Substitutions in a minibinder against a bacterial Hpt domain-containing protein

Target sequence: MLNQQTRRDPQPAISVQIDESLKDLIPGFLENRKKDVEKIRLALEQADFSVIQTLGHRMKGDGGGYGFDGIGEIGAALELAAARRDCESIHRQLAKLADYLDRIHITYVS

Starting binder sequence: SPARAAAAARNPRGRRLFRRLRRVKRAIREAARRDGGDPEVRKMLEGLRGLVPVVREEVEFYEFDTAERLLDAMEKKLS

Folding the sequences together gives this model.
Amino acid sequence: MLNQQTRRDPQPAISVQIDESLKDLIPGFLENRKKDVEKIRLALEQADFSVIQTLGHRMKGDGGGYGFDGIGEIGAALELAAARRDCESIHRQLAKLADYLDRIHITYVS
Amino acid sequence: SPARAAAAARNPRGRRLFRRLRRVKRAIREAARRDGGDPEVRKMLEGLRGLVPVVREEVEFYEFDTAERLLDAMEKKLS
């Protein structure tokens, strides 16, 4: 019945419904969020919390506005952690962002 | 930020995009006043309201192409 050697543990997809009118903007938006993961990683290595705070702030607003509530929440947490210079929280949020971007499944709705 | 907004408004394209955004905000308010209780219209208007600050920030950061594409999409929904 089960083939444990080829078994995949189901990972919960993160379902996101996005307004159809934004469809053409979404690939660029998500690519920029993937670039933000690397920008934040580099900024953290350089202890540049100002960059992290700015990117977190923008992600908070952009994520929510586009309909990616998970990105908006991570952005808010990054902004706060950067203001506190809380490296451990920044690492956790960065991992959450990378995971979120890998797991979303978008449905475009009118 | 007031400082970023003032800087972007000194740029002619930034100023024009802020003007377009003000017109869209007005159109959203007018559509809300005429709303007869249709939940699809209310959901659309709430989505548009959520994009207003996104457009504002894109203009403030000189991302004019992105701001313009967002405004294009918003205006289409309102037409």

All structures and binding outcomes described here came from computation, and none was measured.

The first mutant of the starting design, which served as the current lead, carried E58Y in helix 3. Binder E58 formed a salt bridge with target R58 and lay near the like charge of target D62. The predicted interface was much worse than the lead's. The tyrosine only grazed target Y66, while binder R69 lost a hydrogen bond to the backbone of target D24 and binder L70 lost contact with Y66. In this setting, the ring apparently did not repay those losses or the missing salt bridge, and it was dropped.

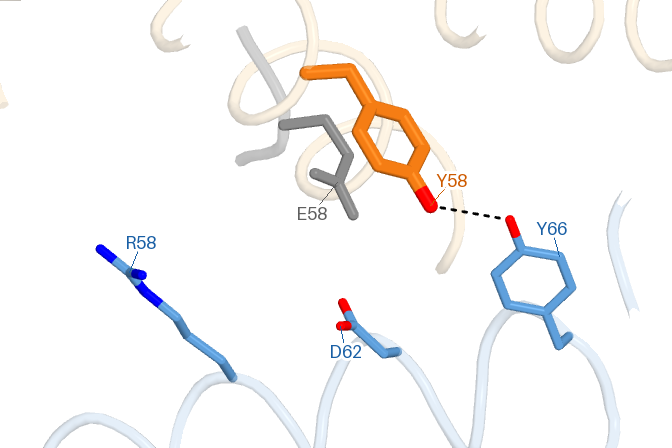
E58Y with target R58, D62 and Y66; in the close-ups the old side chain is gray, the new one orange and target residues blue. Each close-up shows one of several predicted models, with close polar atoms joined by dashes; the text follows the consensus of the predictions, so the two can differ.

The next mutant paired L51H with R69W. Binder L51, in helix 3, rested against target L22 and G65, while R69, in helix 4, touched target L25 and hydrogen-bonded to the D24 backbone. Together, the substitutions were predicted to be highly detrimental to binding, and no reliable bound arrangement emerged. A polar ring at a greasy contact or a bulky ring replacing the arginine could each have been responsible.

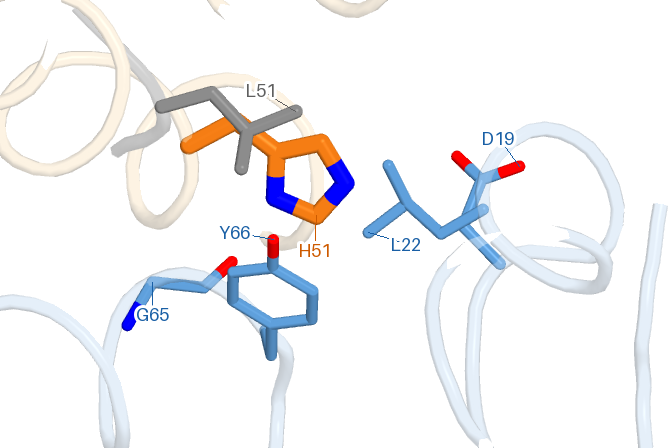
L51H with target D19, L22, G65 and Y66.

A31R changed an alanine in binder helix 2 that made no consistent contact with the target. The modelled association was weaker than in the current lead. The arginine made no consistent contact either, so the contacts did not explain the decline.

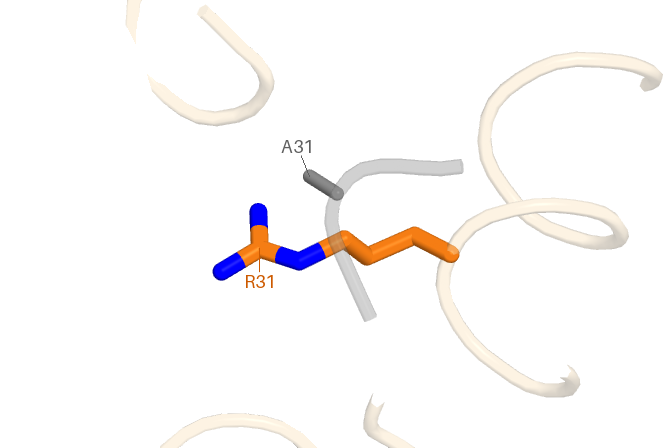
A31R, with no target residue near enough to be drawn.

L70R replaced a helix 4 leucine that lay against target L25 and Y66. Predicted affinity fell sharply, and the binder could not be placed with confidence. A long, charged side chain was probably a poor match for this hydrophobic patch.

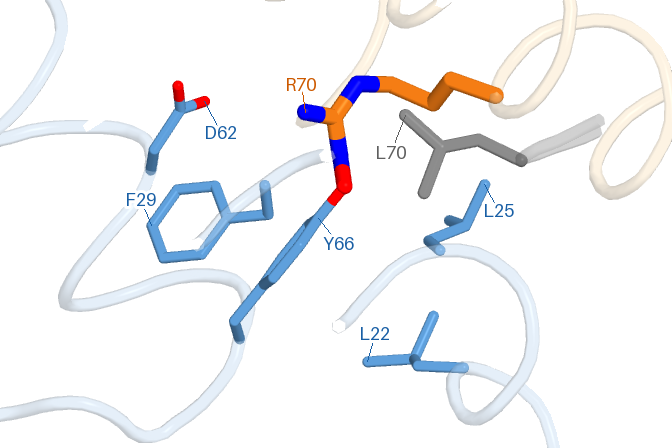
L70R with target L22, L25, F29, D62 and Y66.

E58Q exchanged the binder glutamate that paired with target R58 for an amide of similar size. The computed interface was much poorer than the current lead's. The glutamine found no lasting partner, suggesting that it gave up the salt bridge and offered nothing in return.

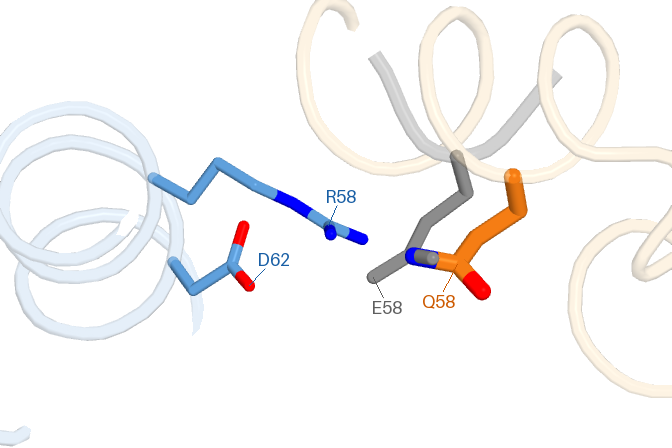
E58Q with target R58 and D62.

F61V shortened a helix 3 side chain that leaned on target R58. The substitution was predicted to harm binding severely, and the complex had no dependable orientation. Valine probably could not cover the arginine as a broad aromatic ring could, and it is also less favorable in helices.

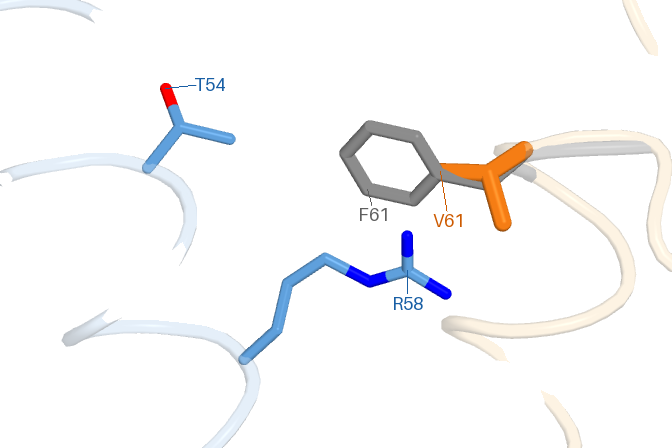
F61V, superimposed on the earlier design's pose, with target T54 and R58.

R69V altered the binder arginine that contacted target L25 and the D24 backbone. Binding was expected to be far weaker than in the current lead. Valine still touched L25 but had no side-chain hydrogen bond to offer, and binder A73 lost contact with target S21. Hydrophobic contact alone appeared insufficient here.

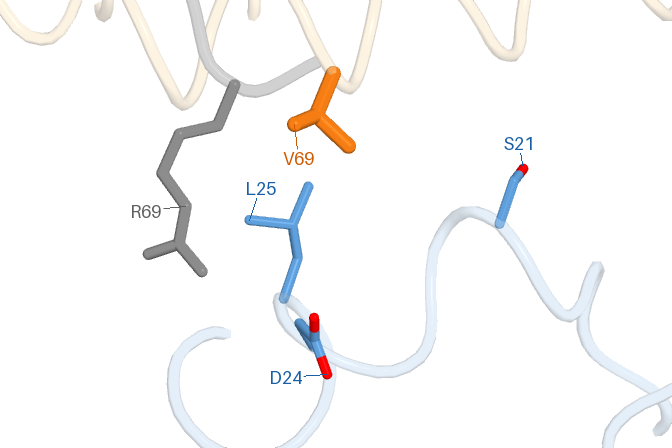
R69V with target S21, D24 and L25.

L70E and A73K came together in helix 4, where the leucine met target L25 and Y66 and the alanine met target S21. Modelled affinity dropped steeply, leaving no trustworthy binding mode. The glutamate may have put charge into a hydrophobic contact, or the lysine may have crowded a close approach; their effects were not separated.

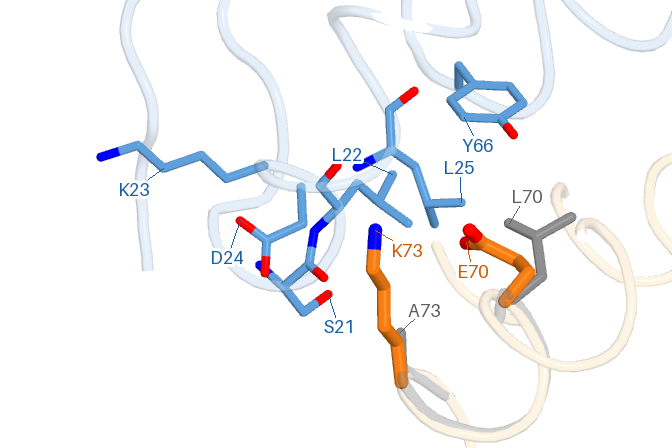
L70E and A73K, overlaid on the earlier design's pose, with target S21, L22, K23, D24, L25 and Y66.

G50K and E57R were combined in helix 3. Binder G50 just brushed target G65, while E57 lay against target R58 and near the negative charge of D62. The predicted interface improved, and this mutant became the current lead. K50 lightly touched target G64 and G65, and R57 settled against target G61 and formed a salt bridge with D62. The new charge pair may have helped, as may replacing a flexible glycine in a helix, but neither substitution was tested alone.

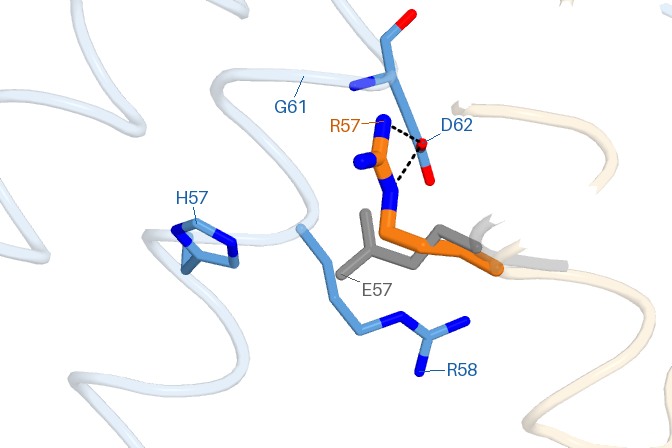
E57R with target H57, R58, G61 and D62.

On this new lead, F61P was paired with K77R. Binder F61 covered target R58, and K77, in helix 4, touched target S21 and formed a salt bridge with D19. The pair was predicted to be very damaging to binding. R77 kept the salt bridge, whereas P61 had no persistent target contact. Losing the ring and placing proline in a helix seemed the likelier cause, although K77R could not be cleared.

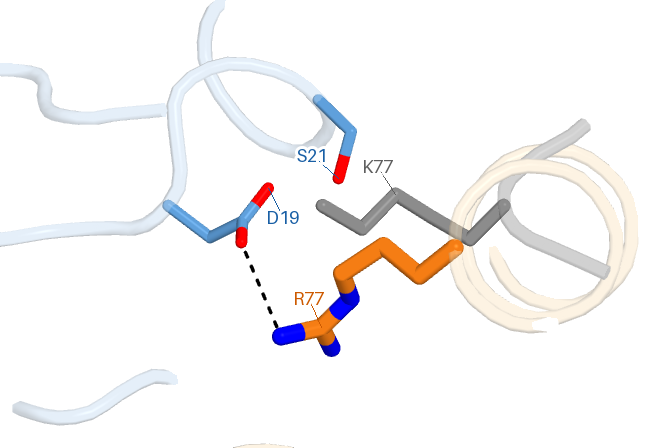
K77R with target D19 and S21.

L70A trimmed the binder leucine that met target L25 and Y66. The computed association was weaker than the current lead's. Alanine retained only L25, and the binder shifted. Binder L51 traded target G65 for Y66, F61 reached target T54, E63 hydrogen-bonded to target N32, and E58 moved away from target D62, but R69 lost its bond to the D24 backbone. Leucine's bulk probably helped hold the binder in register.

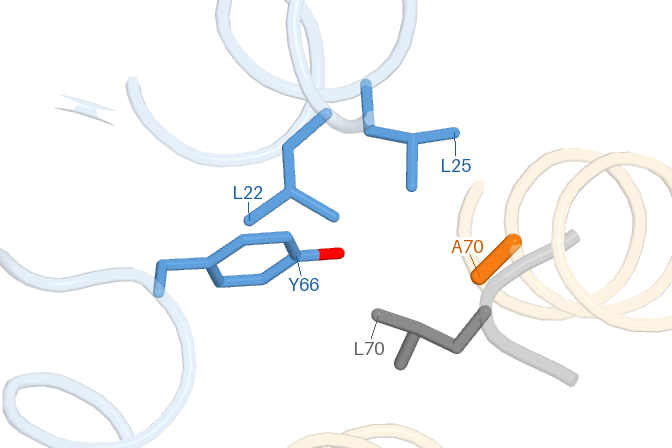
L70A with target L22, L25 and Y66.

The next mutant combined L51A with R57E, which restored the original glutamate. Binder L51 contacted target L22 and G65, while R57 touched target G61 and paired with D62. Predicted affinity decreased greatly, and no convincing placement was found. Because the starting design had accommodated E57, the loss of leucine packing was the stronger suspect, though this remained an inference.

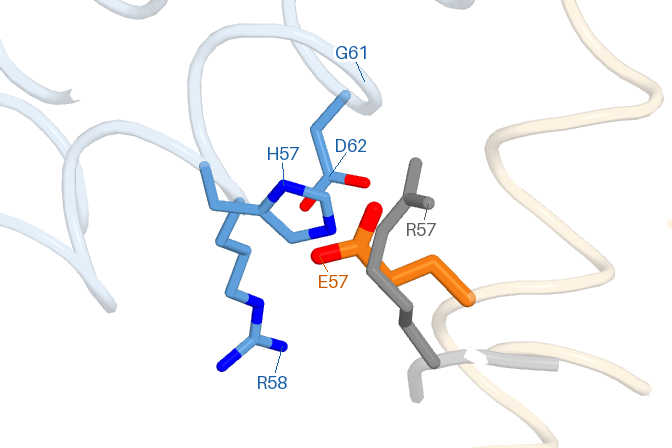
R57E with target H57, R58, G61 and D62.

R57D reversed the charge of the binder residue that touched target G61 and formed a salt bridge with D62. The modelled interface was better than the current lead's, and D57 was carried forward alongside K50. The aspartate lay against target R58 and formed a salt bridge with it, despite the nearby D62. Binder E58 regained its own bridge to R58, and F61 picked up target T54. Since this lead had improved on one with a positive residue here, which had itself improved on one with glutamate, side-chain length and choice of partner probably mattered as well as charge.

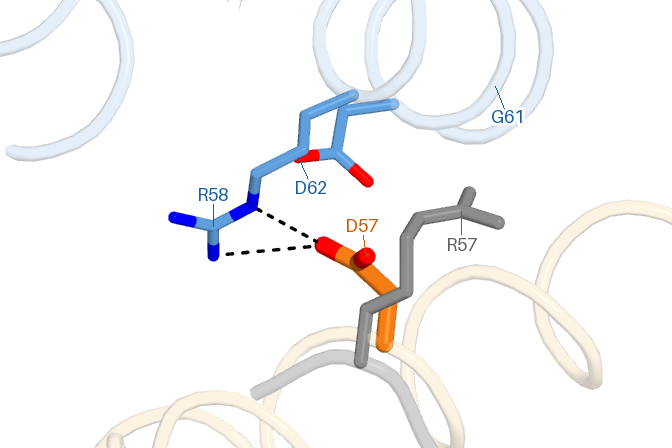
R57D with target R58, G61 and D62.

D57T replaced the binder aspartate that paired with target R58 and sat close to D62. It was predicted to be detrimental to binding. Threonine touched both residues but could not form a salt bridge, a plausible reason for the decline. Contact with target G65 also passed from binder L51 to V54, and both A73 and K77 lost target S21.

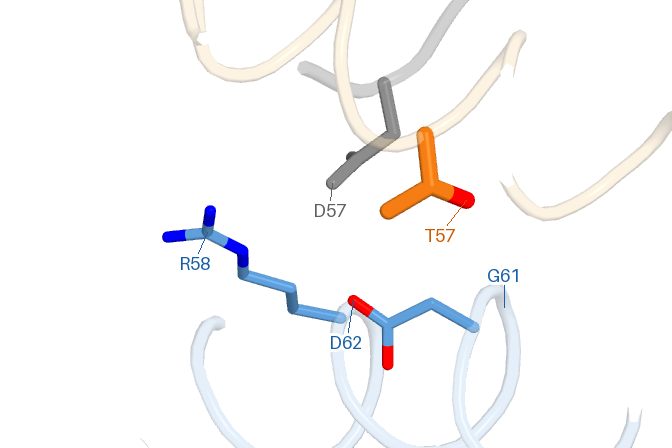
D57T with target R58, G61 and D62.

L51M and D57S altered the binder leucine facing target L22 and G65 and the aspartate paired with target R58. The expected association was much weaker than in the current lead. Methionine kept both of leucine's contacts, but serine only skimmed R58 and D62, and binder K77 lost target S21. The missing salt bridge probably contributed, as with threonine, although methionine may have added to the cost.

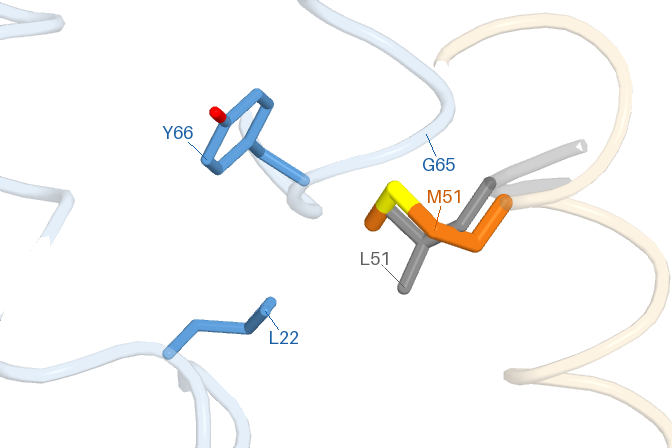
L51M with target L22, G65 and Y66.

K77E reversed the charge of the binder lysine that paired with target D19 and touched S21. Computed affinity decreased relative to the current lead. The glutamate still touched S21 but now placed a negative charge beside D19, so attraction had presumably become repulsion.

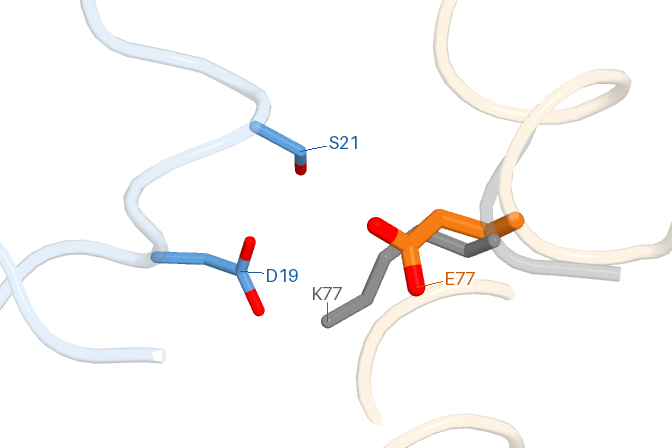
K77E with target D19 and S21.

E58Y was then applied to the lead carrying K50 and D57, in which binder E58 formed a salt bridge with target R58 and lay near D62. The predicted interface was better, and this mutant became the current lead. Y58 both packed against target Y66 and hydrogen-bonded to it. Binder L51 gained contact with Y66 as L70 lost it, and E63, in a binder loop, formed a salt bridge with target R58. The same substitution had been predicted to be very harmful in the starting design. With D57 now pairing with R58, position 58 was perhaps free to serve a different partner.

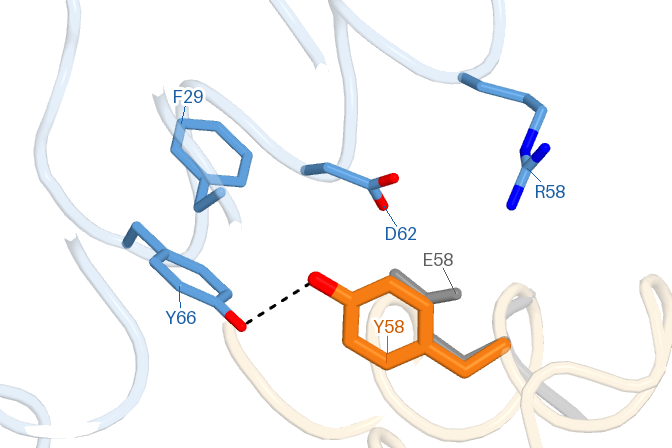
E58Y with target F29, R58, D62 and Y66.

L51I and V54L were paired in helix 3. Binder L51 contacted target L22, G65 and Y66, and V54 contacted target D62 and Y66. The combination was predicted to be strongly detrimental to binding, and the binder had no well-defined placement. Both positions stayed hydrophobic, so altered branching at 51 or extra bulk at 54 may have spoiled a close fit.

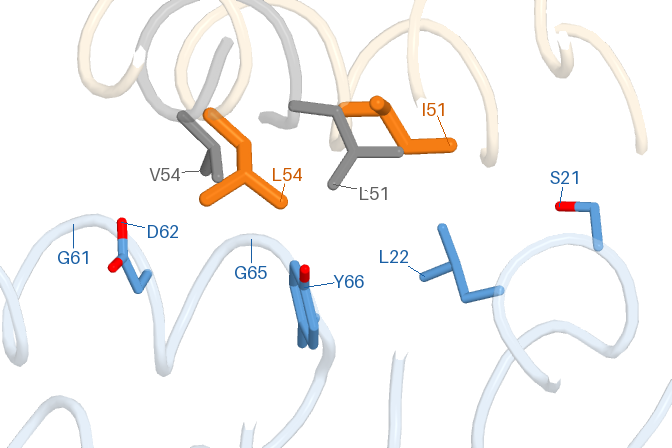
L51I and V54L with target S21, L22, G61, D62, G65 and Y66.

The best design overall carried G50K, E57D and E58Y. It was predicted to bind far better than the starting design, with a confidently modelled interface.

Final binder sequence: SPARAAAAARNPRGRRLFRRLRRVKRAIREAARRDGGDPEVRKMLEGLRKLVPVVRDYVEFYEFDTAERLLDAMEKKLS

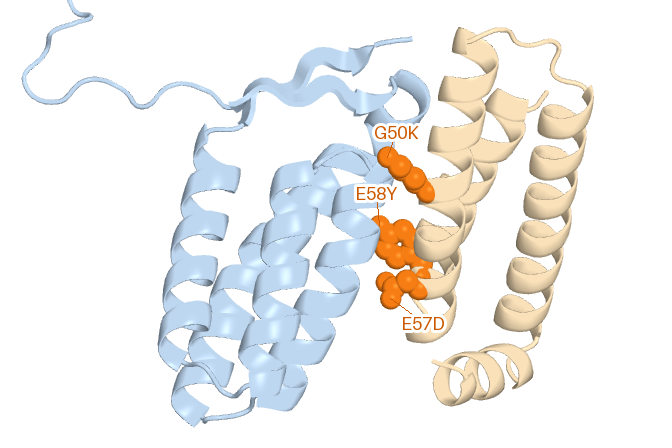
The final complex, with the target pale blue, the binder pale orange and side chains that differ from the start as orange spheres.

Against this target, the predictions favored a snug hydrophobic center on binder helices 3 and 4. Binder L51 and V54 covered the surface formed by target L22, D62, G65 and Y66, while L70 met target L25. Charge or a smaller side chain at 70 was disfavored. Every mutant altering 51 or 54 also fared poorly, though each carried a second substitution.

Around target R58, the predictions favored a short acidic residue at binder position 57, an aromatic ring at 61 and a further salt bridge from E63. Tyrosine at 58, bonded to target Y66, was favored only once K50 and D57 were present, and the separate value of K50 remained unknown. Along helix 4, the preferred residues were arginine at 69, reaching the target D24 backbone, and lysine at 77, facing target D19. The predictions argued against small neutral residues at 57, valine at 61 or 69, proline at 61, an acid at 77, and giving up a salt bridge to target R58 without a compensating contact.